# A nanobody against the putative repressor SmtB

The starting design is a 124-residue nanobody whose three binding loops, CDR1 to CDR3, sit across a patch of helices, strands and loops on the putative transcriptional repressor SmtB from Negativicutes. All structures and binding effects here come from computation, not experiment.

Target sequence: MALETQAPKLSQEYIQPLADVFKVLGDPTRLRILRLLMNGEVCVRCISEELGMGQSAVSHQLRILRDARLVQFRREGKNVQYSLADAHVFTLLNVGLEHVAE

Starting design: QVQLVESGGGLVQAGGSLRLSCAASGFTYDNYHSAWFRRAPGKEREFVAAISSSGGTTYYTDSVKGRFTISRDHAKNTVSLQMNSLRPEDTAVYYCARVLPSGGGYSDTMVVYWGQGTRVTVSA

Co-folded model of the target and the binder:
């Protein structure tokens, strides 16, 4: 059985939220953070160490990503673990990486 | 190449037990939660159980609570599902998965990697 798939309707109510998502993604520092999260959950200290950034700077960037619904966090004891918000975010990043590596 | 390989499926009588295993390879870095899903004949795939990356938190769908136990062996990089008191309605293909965290019950929208599946048949 062949399934017909149409592009989602790009109505006026989705244009601005979609643009906002790409504006947030258009930052190399935030993309480096997101790339780490494509491996699972990572704590703020671990992101700081891996990227050579101060923890407050990492936390600031994570707040921007969270407000854009690109990441989520959970508490595990006193530690805060970040991860991608859902598999759609993983897929979006992966397709983008595949495209630029062509 | 990330691979999740399930084993331990088979035919068992109702009331019996099986232990499923999921071996992972190809990860450079693997901090995902792990889960089992199942698909019964003619039905949609459904969540069964999940375990956090650390192993400290587990979740179960209501129909398997008290009968199934998910566990994780970090040294062997395996996730297991101990299935006790099996019923005919547990008959399904069981899939291992790596998932993004959820506060309870997981849907396919949280799955990043799927295994190939292992068949479990529970006879009356």
């Amino acid at each position: 059985m062949a399934l017909e798939t149409q592009a989602p309707k790009l109505s006026q109510e989705y244009i601005q939220p979609l643009a906002d998502v790409f504006k947030v993604l258009g930052d190399p520092t935030r993309l480096r953070i997101l790339r780490l999260l494509m491996n699972g959950e990572v704590c703020v200290r671990c992101i700081s160490e891996e990227l050579g950034m101060g923890q407050s700077a990492v936390s600031h960037q994570l707040r921007i990503l969270r407000d854009a619904r690109l990441v989520q966090f959970r508490r595990e004891g006193k530690n805060v673990q970040y991860s991608l918000a859902d598999a759609h975010v993983f897929t979006l990043l992966n397709v983008g990486l595949e495209h630029v590596a062509e | 190449q990330v691979q999740l390989v399930e084993s331990g499926g088979g035919l068992v009588q109702a009331g019996g037990s099986l232990r499923l295993s999921c071996a992972a390879s190809g990860f450079t870095y693997d901090n995902y939660h792990s889960a089992w899903f199942r698909r019964a004949p003619g039905k949609e795939r459904e969540f069964v159980a999940a375990i956090s990356s650390s192993g400290g938190t587990t979740y179960y769908t209501d129909s398997v609570k008290g009968r199934f136990t998910i566990s994780r062996d970090h040294a062997k990089n395996t996730v297991s599902l101990q299935m006790n008191s099996l019923r005919p309605e547990d008959t399904a293909v069981y899939y291992c998965a790596r998932v993004l965290p959820s506060g309870g019950g997981y849907s396919d929208t949280m799955v990043v990697y799927w295994g190939q599946g292992t068949r479990v048949t529970v006879s009356a």

Numbering runs sequentially along each chain, without an antibody scheme. CDR1 lies along the target's Met38 to Glu41 and reaches Arg74, while CDR2 hydrogen bonds to the target's Glu41 and Glu76. CDR3 covers the target's Gln72, Arg74 and much of the stretch from Ser83 to Phe90. The starting design is the current lead until a variant outranks it.

## 1. Tyrosine 32 to asparagine

Problem: What's the likely effect of changing the binder's tyrosine 32 to asparagine?

Solution: A large predicted loss in binding. Tyr32 in CDR1 rests against the target's Asn39 and Gly40 and hydrogen bonds to the Met38 backbone. With asparagine, the binder cannot be placed reliably, perhaps because a short amide cannot replace the ring's broad face. Tyrosine stays.

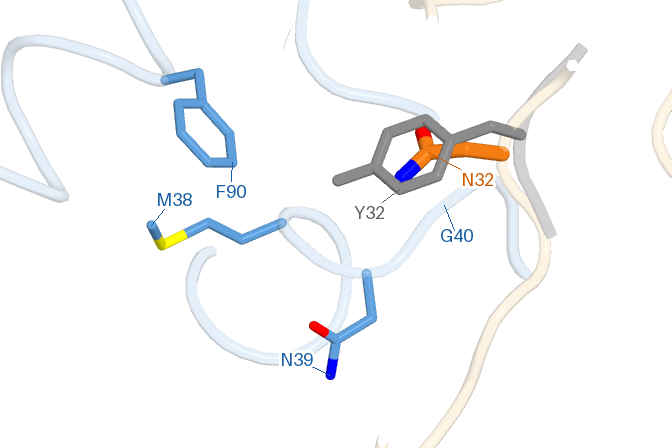
Tyrosine 32 (gray) to asparagine (orange), with the target's Met38, Asn39, Gly40 and Phe90 in blue. Only one of the repeated predictions is pictured each time, with dashes for its possible hydrogen bonds; the description keeps to bonds found in a majority of the models.

## 2. Proline 101 to leucine

Problem: Does the proline 101 to leucine variant enhance binding to the target?

Solution: No, predicted binding falls sharply. Pro101 in CDR3 nestles against the target's Arg74 and Ser83, and its backbone hydrogen bonds to Gln72. The variant has no dependable binding geometry and is dropped. Proline restricts backbone rotation, so it may hold the loop in shape.

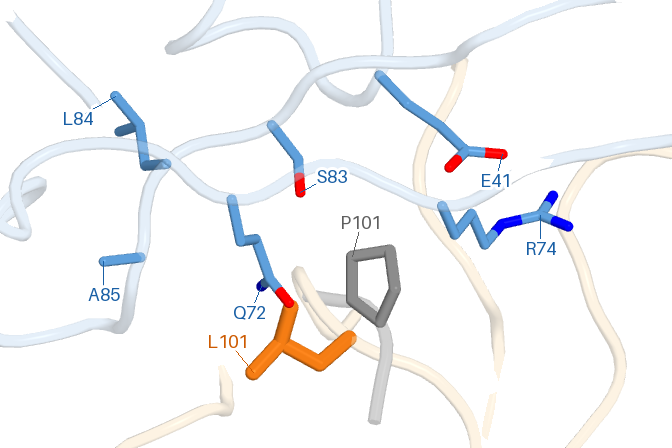
Proline 101 to leucine, overlaid on the lead's pose near the target's Gln72, Arg74 and Ser83.

## 3. Serine 54 to threonine

Problem: Where does the serine 54 to threonine variant land relative to the current lead?

Solution: About on par in predicted binding. Both residues carry a hydroxyl, and both hydrogen bond from CDR2 to the target's Glu76. The extra methyl group seems to add little, and serine stays.

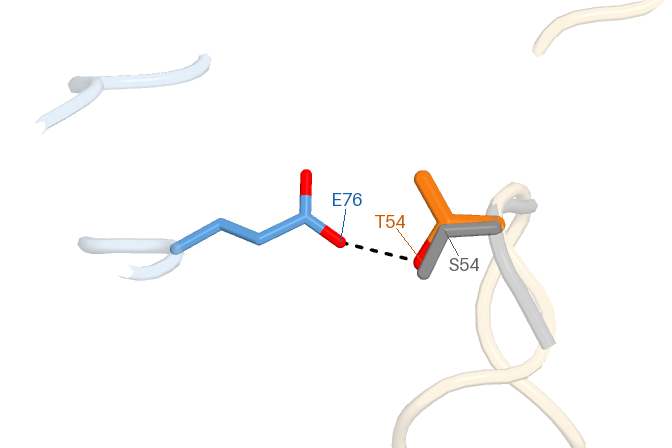
Serine 54 to threonine, beside the target's Glu76.

## 4. Valine 112 to alanine

Problem: Would changing valine 112 to alanine disrupt binding to the target?

Solution: Yes, severe disruption is predicted. Val112 in CDR3 makes a hydrophobic contact with the target's Phe90. Alanine may be too short to cover that ring, though the variant's placement is too uncertain to show this. Valine is kept.

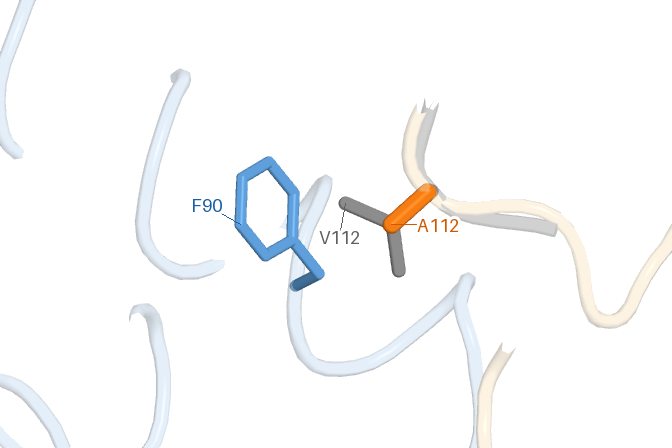
Valine 112 to alanine, overlaid on the lead's pose beside the target's Phe90.

## 5. Threonine 109 to serine

Problem: What does changing threonine 109 to serine do to affinity for the target?

Solution: It leaves predicted affinity essentially unchanged. Either CDR3 residue hydrogen bonds through its backbone to the backbone of the target's Ala87, which probably explains why the methyl group is dispensable. The lead keeps threonine.

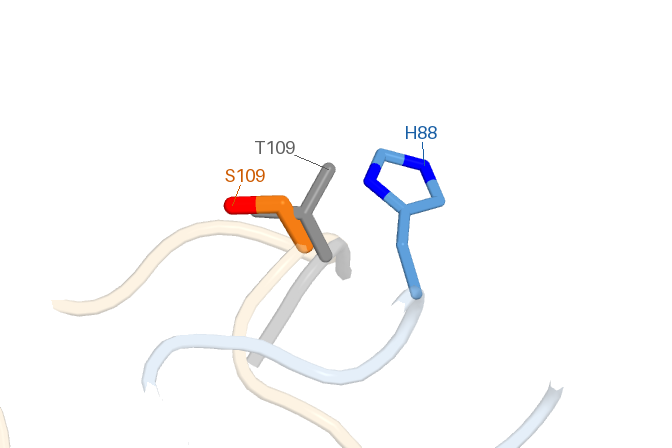
Threonine 109 to serine, near the target's His88.

## 6. Methionine 110 to tryptophan

Problem: What's the likely effect of changing methionine 110 to tryptophan?

Solution: A loss in computed binding. Met110 in CDR3 lies against the target's Asp86, whereas the variant finds no convincing fit. A rigid, bulky indole may be harder to accommodate than flexible methionine, which stays.

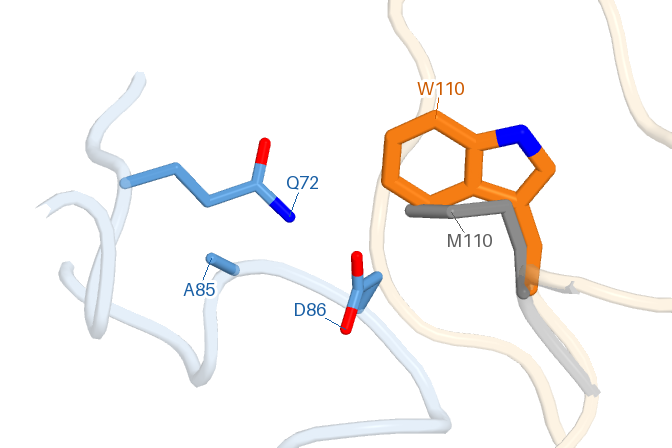
Methionine 110 to tryptophan, with the target's Gln72, Ala85 and Asp86.

## 7. Proline 101 to valine

Problem: Does the proline 101 to valine variant enhance binding?

Solution: No, it greatly reduces modelled binding. Proline's contacts with the target's Gln72, Arg74 and Ser83 give way to an uncertain arrangement. Valine is nonpolar and close to proline in size, suggesting that the ring itself matters. Proline remains.

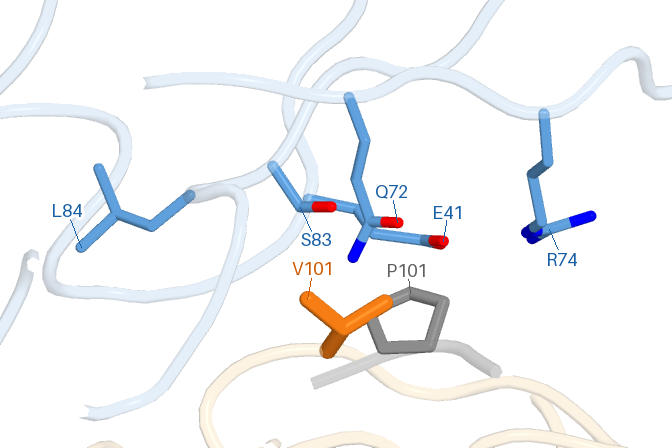
Proline 101 to valine, with the target's Gln72, Arg74 and Ser83.

## 8. Tyrosine 32 to leucine

Problem: Where does the tyrosine 32 to leucine variant land relative to the current lead?

Solution: Below it, although the predicted loss is smaller than with asparagine. The new contacts cannot be assigned reliably. Leucine's nonpolar bulk may partly stand in for the ring against the target's Asn39 and Gly40, but it lacks a flat face. The lead is unchanged.

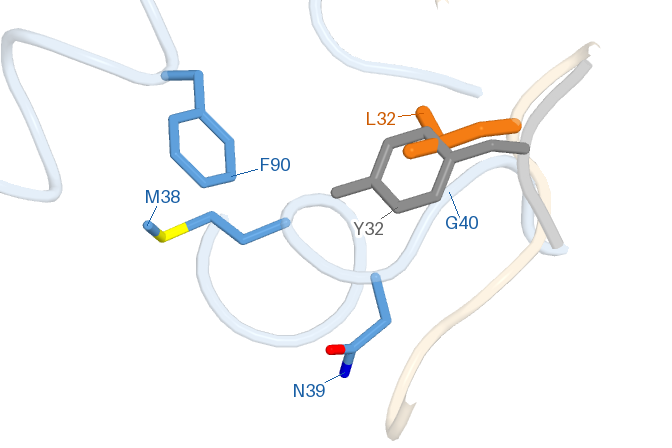
Tyrosine 32 to leucine, overlaid on the lead's pose near the target's Met38, Asn39 and Gly40.

## 9. Tyrosine 32 to proline

Problem: Would changing tyrosine 32 to proline disrupt binding?

Solution: Yes, binding is predicted to suffer badly, and tyrosine stays. No clear binding mode emerges. Proline removes the aromatic surface that meets the target's Asn39 and Gly40, and it may also distort CDR1.

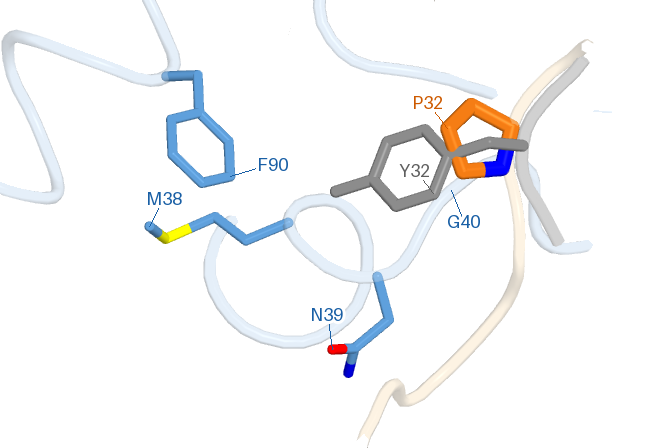
Tyrosine 32 to proline, overlaid on the lead's pose near the target's Met38, Asn39 and Gly40.

## 10. Tyrosine 113 to aspartate

Problem: What does changing tyrosine 113 to aspartate do to affinity?

Solution: It lowers predicted affinity steeply, so the mutation is set aside. Tyr113 in CDR3 only grazes the target's Phe90, and the variant has no trustworthy placement. So light a contact does not explain the loss. A charge near a hydrophobic patch may be costly, or tyrosine may support the loop.

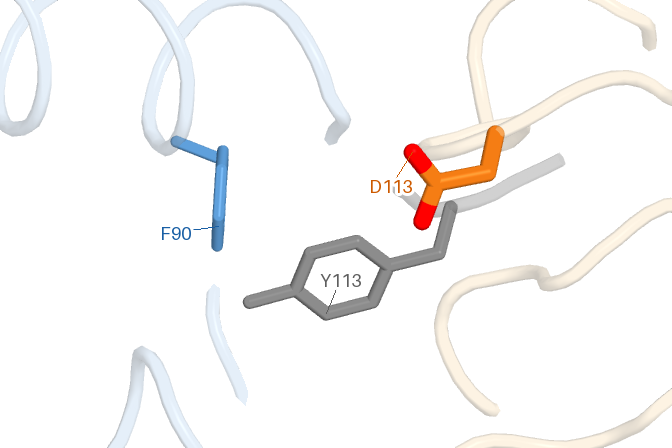
Tyrosine 113 to aspartate, near the target's Phe90.

## 11. Tyrosine 32 to valine

Problem: What's the likely effect of changing tyrosine 32 to valine?

Solution: A large drop in expected binding. The complex is poorly defined, but short, branched valine probably cannot span the target's Asn39 and Gly40 as tyrosine does. Hydrophobicity alone seems insufficient, and the lead stands.

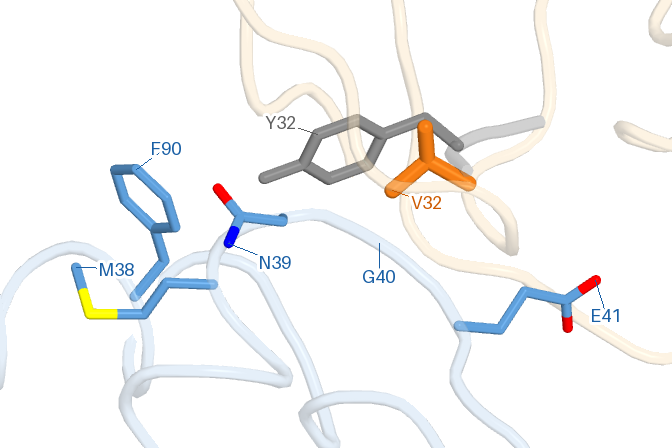
Tyrosine 32 to valine, overlaid on the lead's pose along the target's Met38 to Glu41.

## 12. Asparagine 31 to lysine

Problem: Does the asparagine 31 to lysine variant enhance binding?

Solution: No, computed binding is far weaker. Asn31 in CDR1 forms backbone-to-backbone hydrogen bonds with the target's Asn39 and Glu41 and sits against Gly40 and Glu41. Lysine could in principle pair with that glutamate, yet the variant docks unconvincingly. Its length may disturb the close approach of the backbones. Asparagine stays.

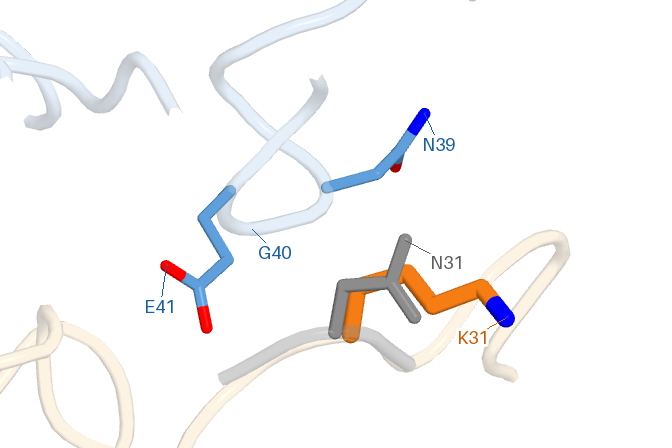
Asparagine 31 to lysine, with the target's Asn39, Gly40 and Glu41.

## 13. Leucine 100 to asparagine

Problem: Where does the leucine 100 to asparagine variant land relative to the current lead?

Solution: Far below it in predicted binding. Leu100 in CDR3 presses against the target's Leu84 and Asp86, while asparagine leaves the binder's position in doubt. The side chains are similar in size, so lost hydrophobic contact is a plausible cause. Leucine is retained.

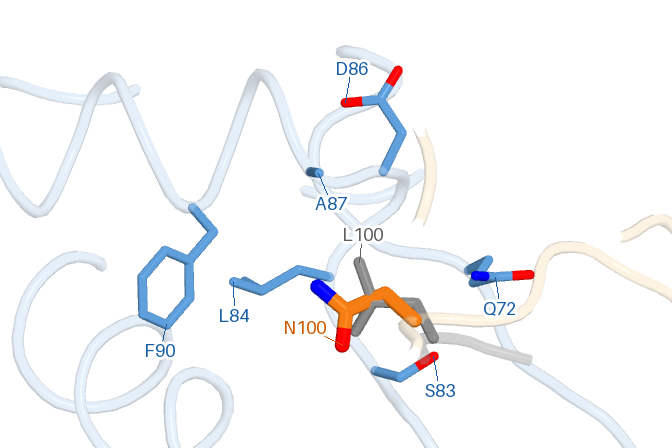
Leucine 100 to asparagine, overlaid on the lead's pose near the target's Leu84, Asp86 and Phe90.

## 14. Tyrosine 32 to phenylalanine

Problem: Would changing tyrosine 32 to phenylalanine disrupt binding?

Solution: No, it enhances predicted binding, and this variant becomes the current lead. Phe32 gives up the hydrogen bond to the target's Met38 backbone but still covers Asn39 and Gly40. Elsewhere, the binder's Val112 gains contact with the target's Ala87, and the binder's Tyr113 settles against the target's Phe90.

The ring appears to be the useful part of tyrosine here. A hydroxyl must shed water to enter an interface, and its hydrogen bond may not repay that cost.

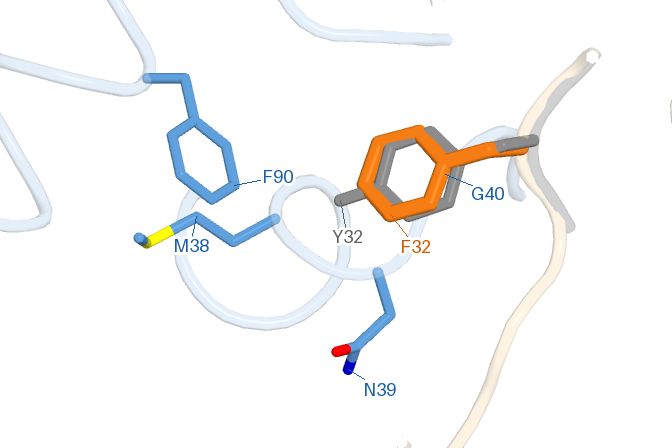
Tyrosine 32 to phenylalanine, with the target's Met38, Asn39, Gly40 and Phe90.

## 15. Proline 101 to glutamate

Problem: What does changing proline 101 to glutamate do to affinity?

Solution: It lowers modelled affinity. In the current lead, Pro101 fits against the target's Glu41, Arg74 and Ser83, with its backbone hydrogen bonded to Gln72. Glutamate merely brushes Gln72. Any attraction to Arg74 apparently fails to make up for the lost fit, so proline stays.

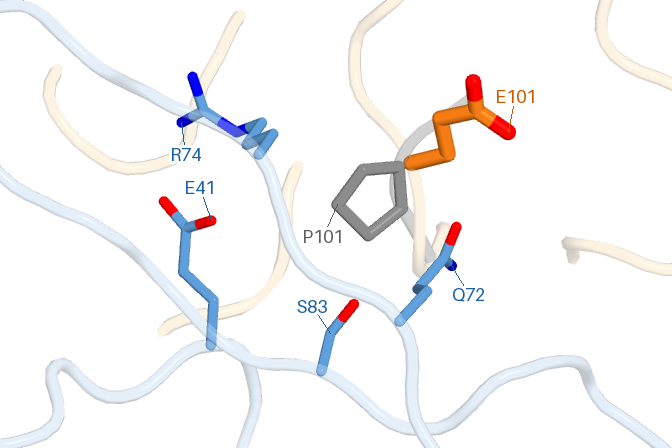
Proline 101 to glutamate, with the target's Glu41, Gln72, Arg74 and Ser83.

## 16. Histidine 33 to tryptophan

Problem: What's the likely effect of changing histidine 33 to tryptophan?

Solution: A predicted gain in binding, making this variant, which also carries Phe32, the current lead. His33 in CDR1 hydrogen bonds to the target's Glu41 and Arg74. Tryptophan keeps the bond to Glu41, loses the one to Arg74 and lies against both residues.

Indole offers an NH donor and a broad face well suited to arginine. That combination seems to outweigh both the missing bond and the loss of contact between the binder's Val112 and the target's Ala87.

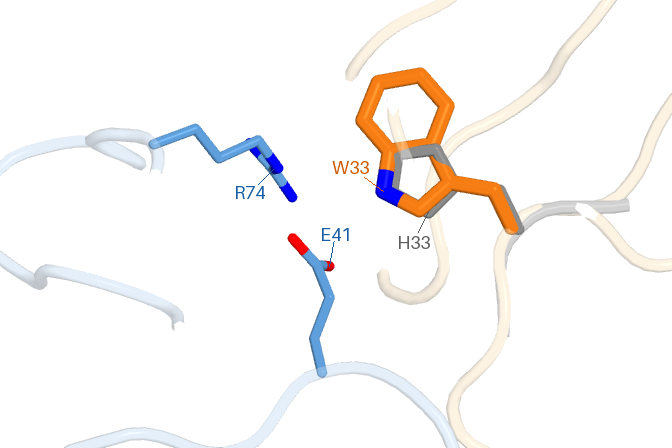
Histidine 33 to tryptophan, with the target's Glu41 and Arg74.

## 17. Methionine 110 to leucine

Problem: Does the methionine 110 to leucine variant enhance binding?

Solution: No, it reduces predicted binding. Leucine loses methionine's contact with the target's Asp86 and only skims Ala85 and Ala87. As with tryptophan at this position, the result suggests that a slender, flexible chain fits better. Methionine is kept.

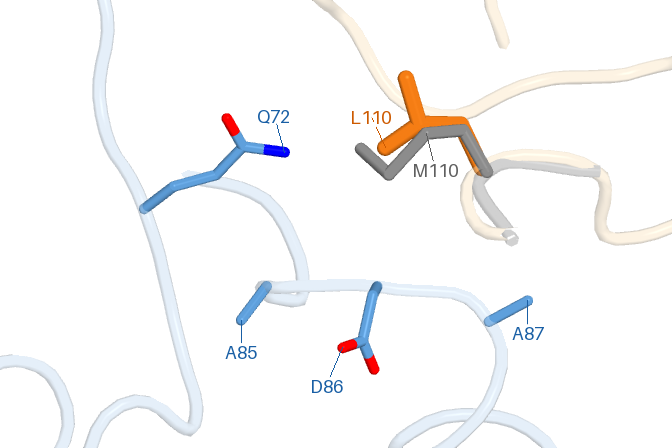
Methionine 110 to leucine, with the target's Ala85, Asp86 and Ala87.

## 18. Tryptophan 33 to tyrosine

Problem: Where does the tryptophan 33 to tyrosine variant land relative to the current lead?

Solution: Below it in computed binding, so tryptophan stays. Tyrosine hydrogen bonds to the target's Arg74 but loses the bond to Glu41 and the close packing against both. The binder's Ser53 also loses its bond to Glu41, while its Val112 regains contact with the target's Ala87. Engaging Glu41 appears to matter more than simply having an aromatic ring.

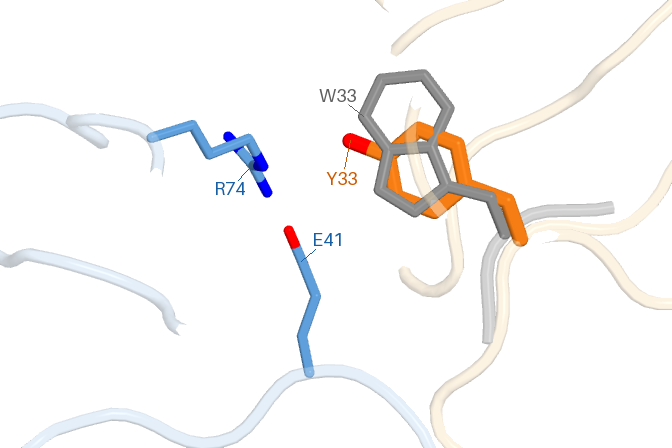
Tryptophan 33 to tyrosine, with the target's Glu41 and Arg74.

## The resulting design

The best design carries tyrosine 32 to phenylalanine and histidine 33 to tryptophan. It ranks far above the start in predicted binding, and its interface is modelled with moderate confidence.

Final sequence: QVQLVESGGGLVQAGGSLRLSCAASGFTYDNFWSAWFRRAPGKEREFVAAISSSGGTTYYTDSVKGRFTISRDHAKNTVSLQMNSLRPEDTAVYYCARVLPSGGGYSDTMVVYWGQGTRVTVSA

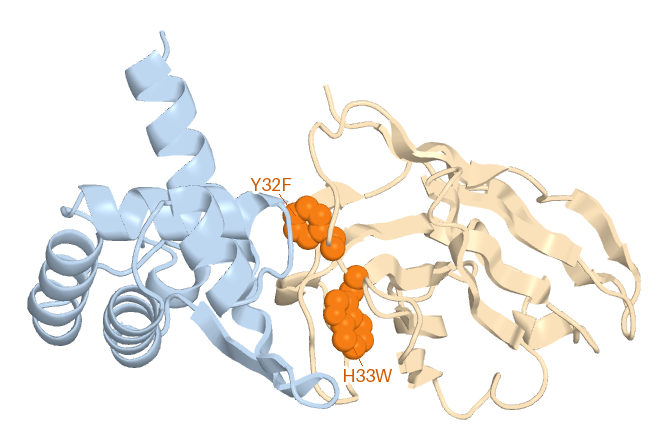
The whole final complex, with the target pale blue, the binder pale orange and the binder's Phe32 and Trp33 as orange spheres.

## What this target wants from a binder

In CDR1, the predictions favor neighboring aromatic residues with different jobs. Position 32 prefers a flat, nonpolar ring over the target's Asn39 and Gly40, and position 33 an indole that hydrogen bonds to the target's Glu41 while lying against Arg74. At position 31, where the backbones pair, compact asparagine fares much better than lysine.

In CDR3, they favor proline at 101, hydrophobic leucine at 100 against the target's Leu84, and flexible methionine at 110 against its Asp86. The binder's Val112 and Tyr113 supply nonpolar surface for the target's Phe90. Binder positions 54 and 109 accept either serine or threonine.

The predictions argue against nonaromatic residues at 32, tyrosine at 33, replacing Pro101, bulky or branched residues at 110, shrinking Val112, and putting a small polar or charged side chain at 100 or 113. They also caution against judging a design by hydrogen bonds alone: both retained mutations give up hydrogen bonding while packing grows, at the mutated site or elsewhere.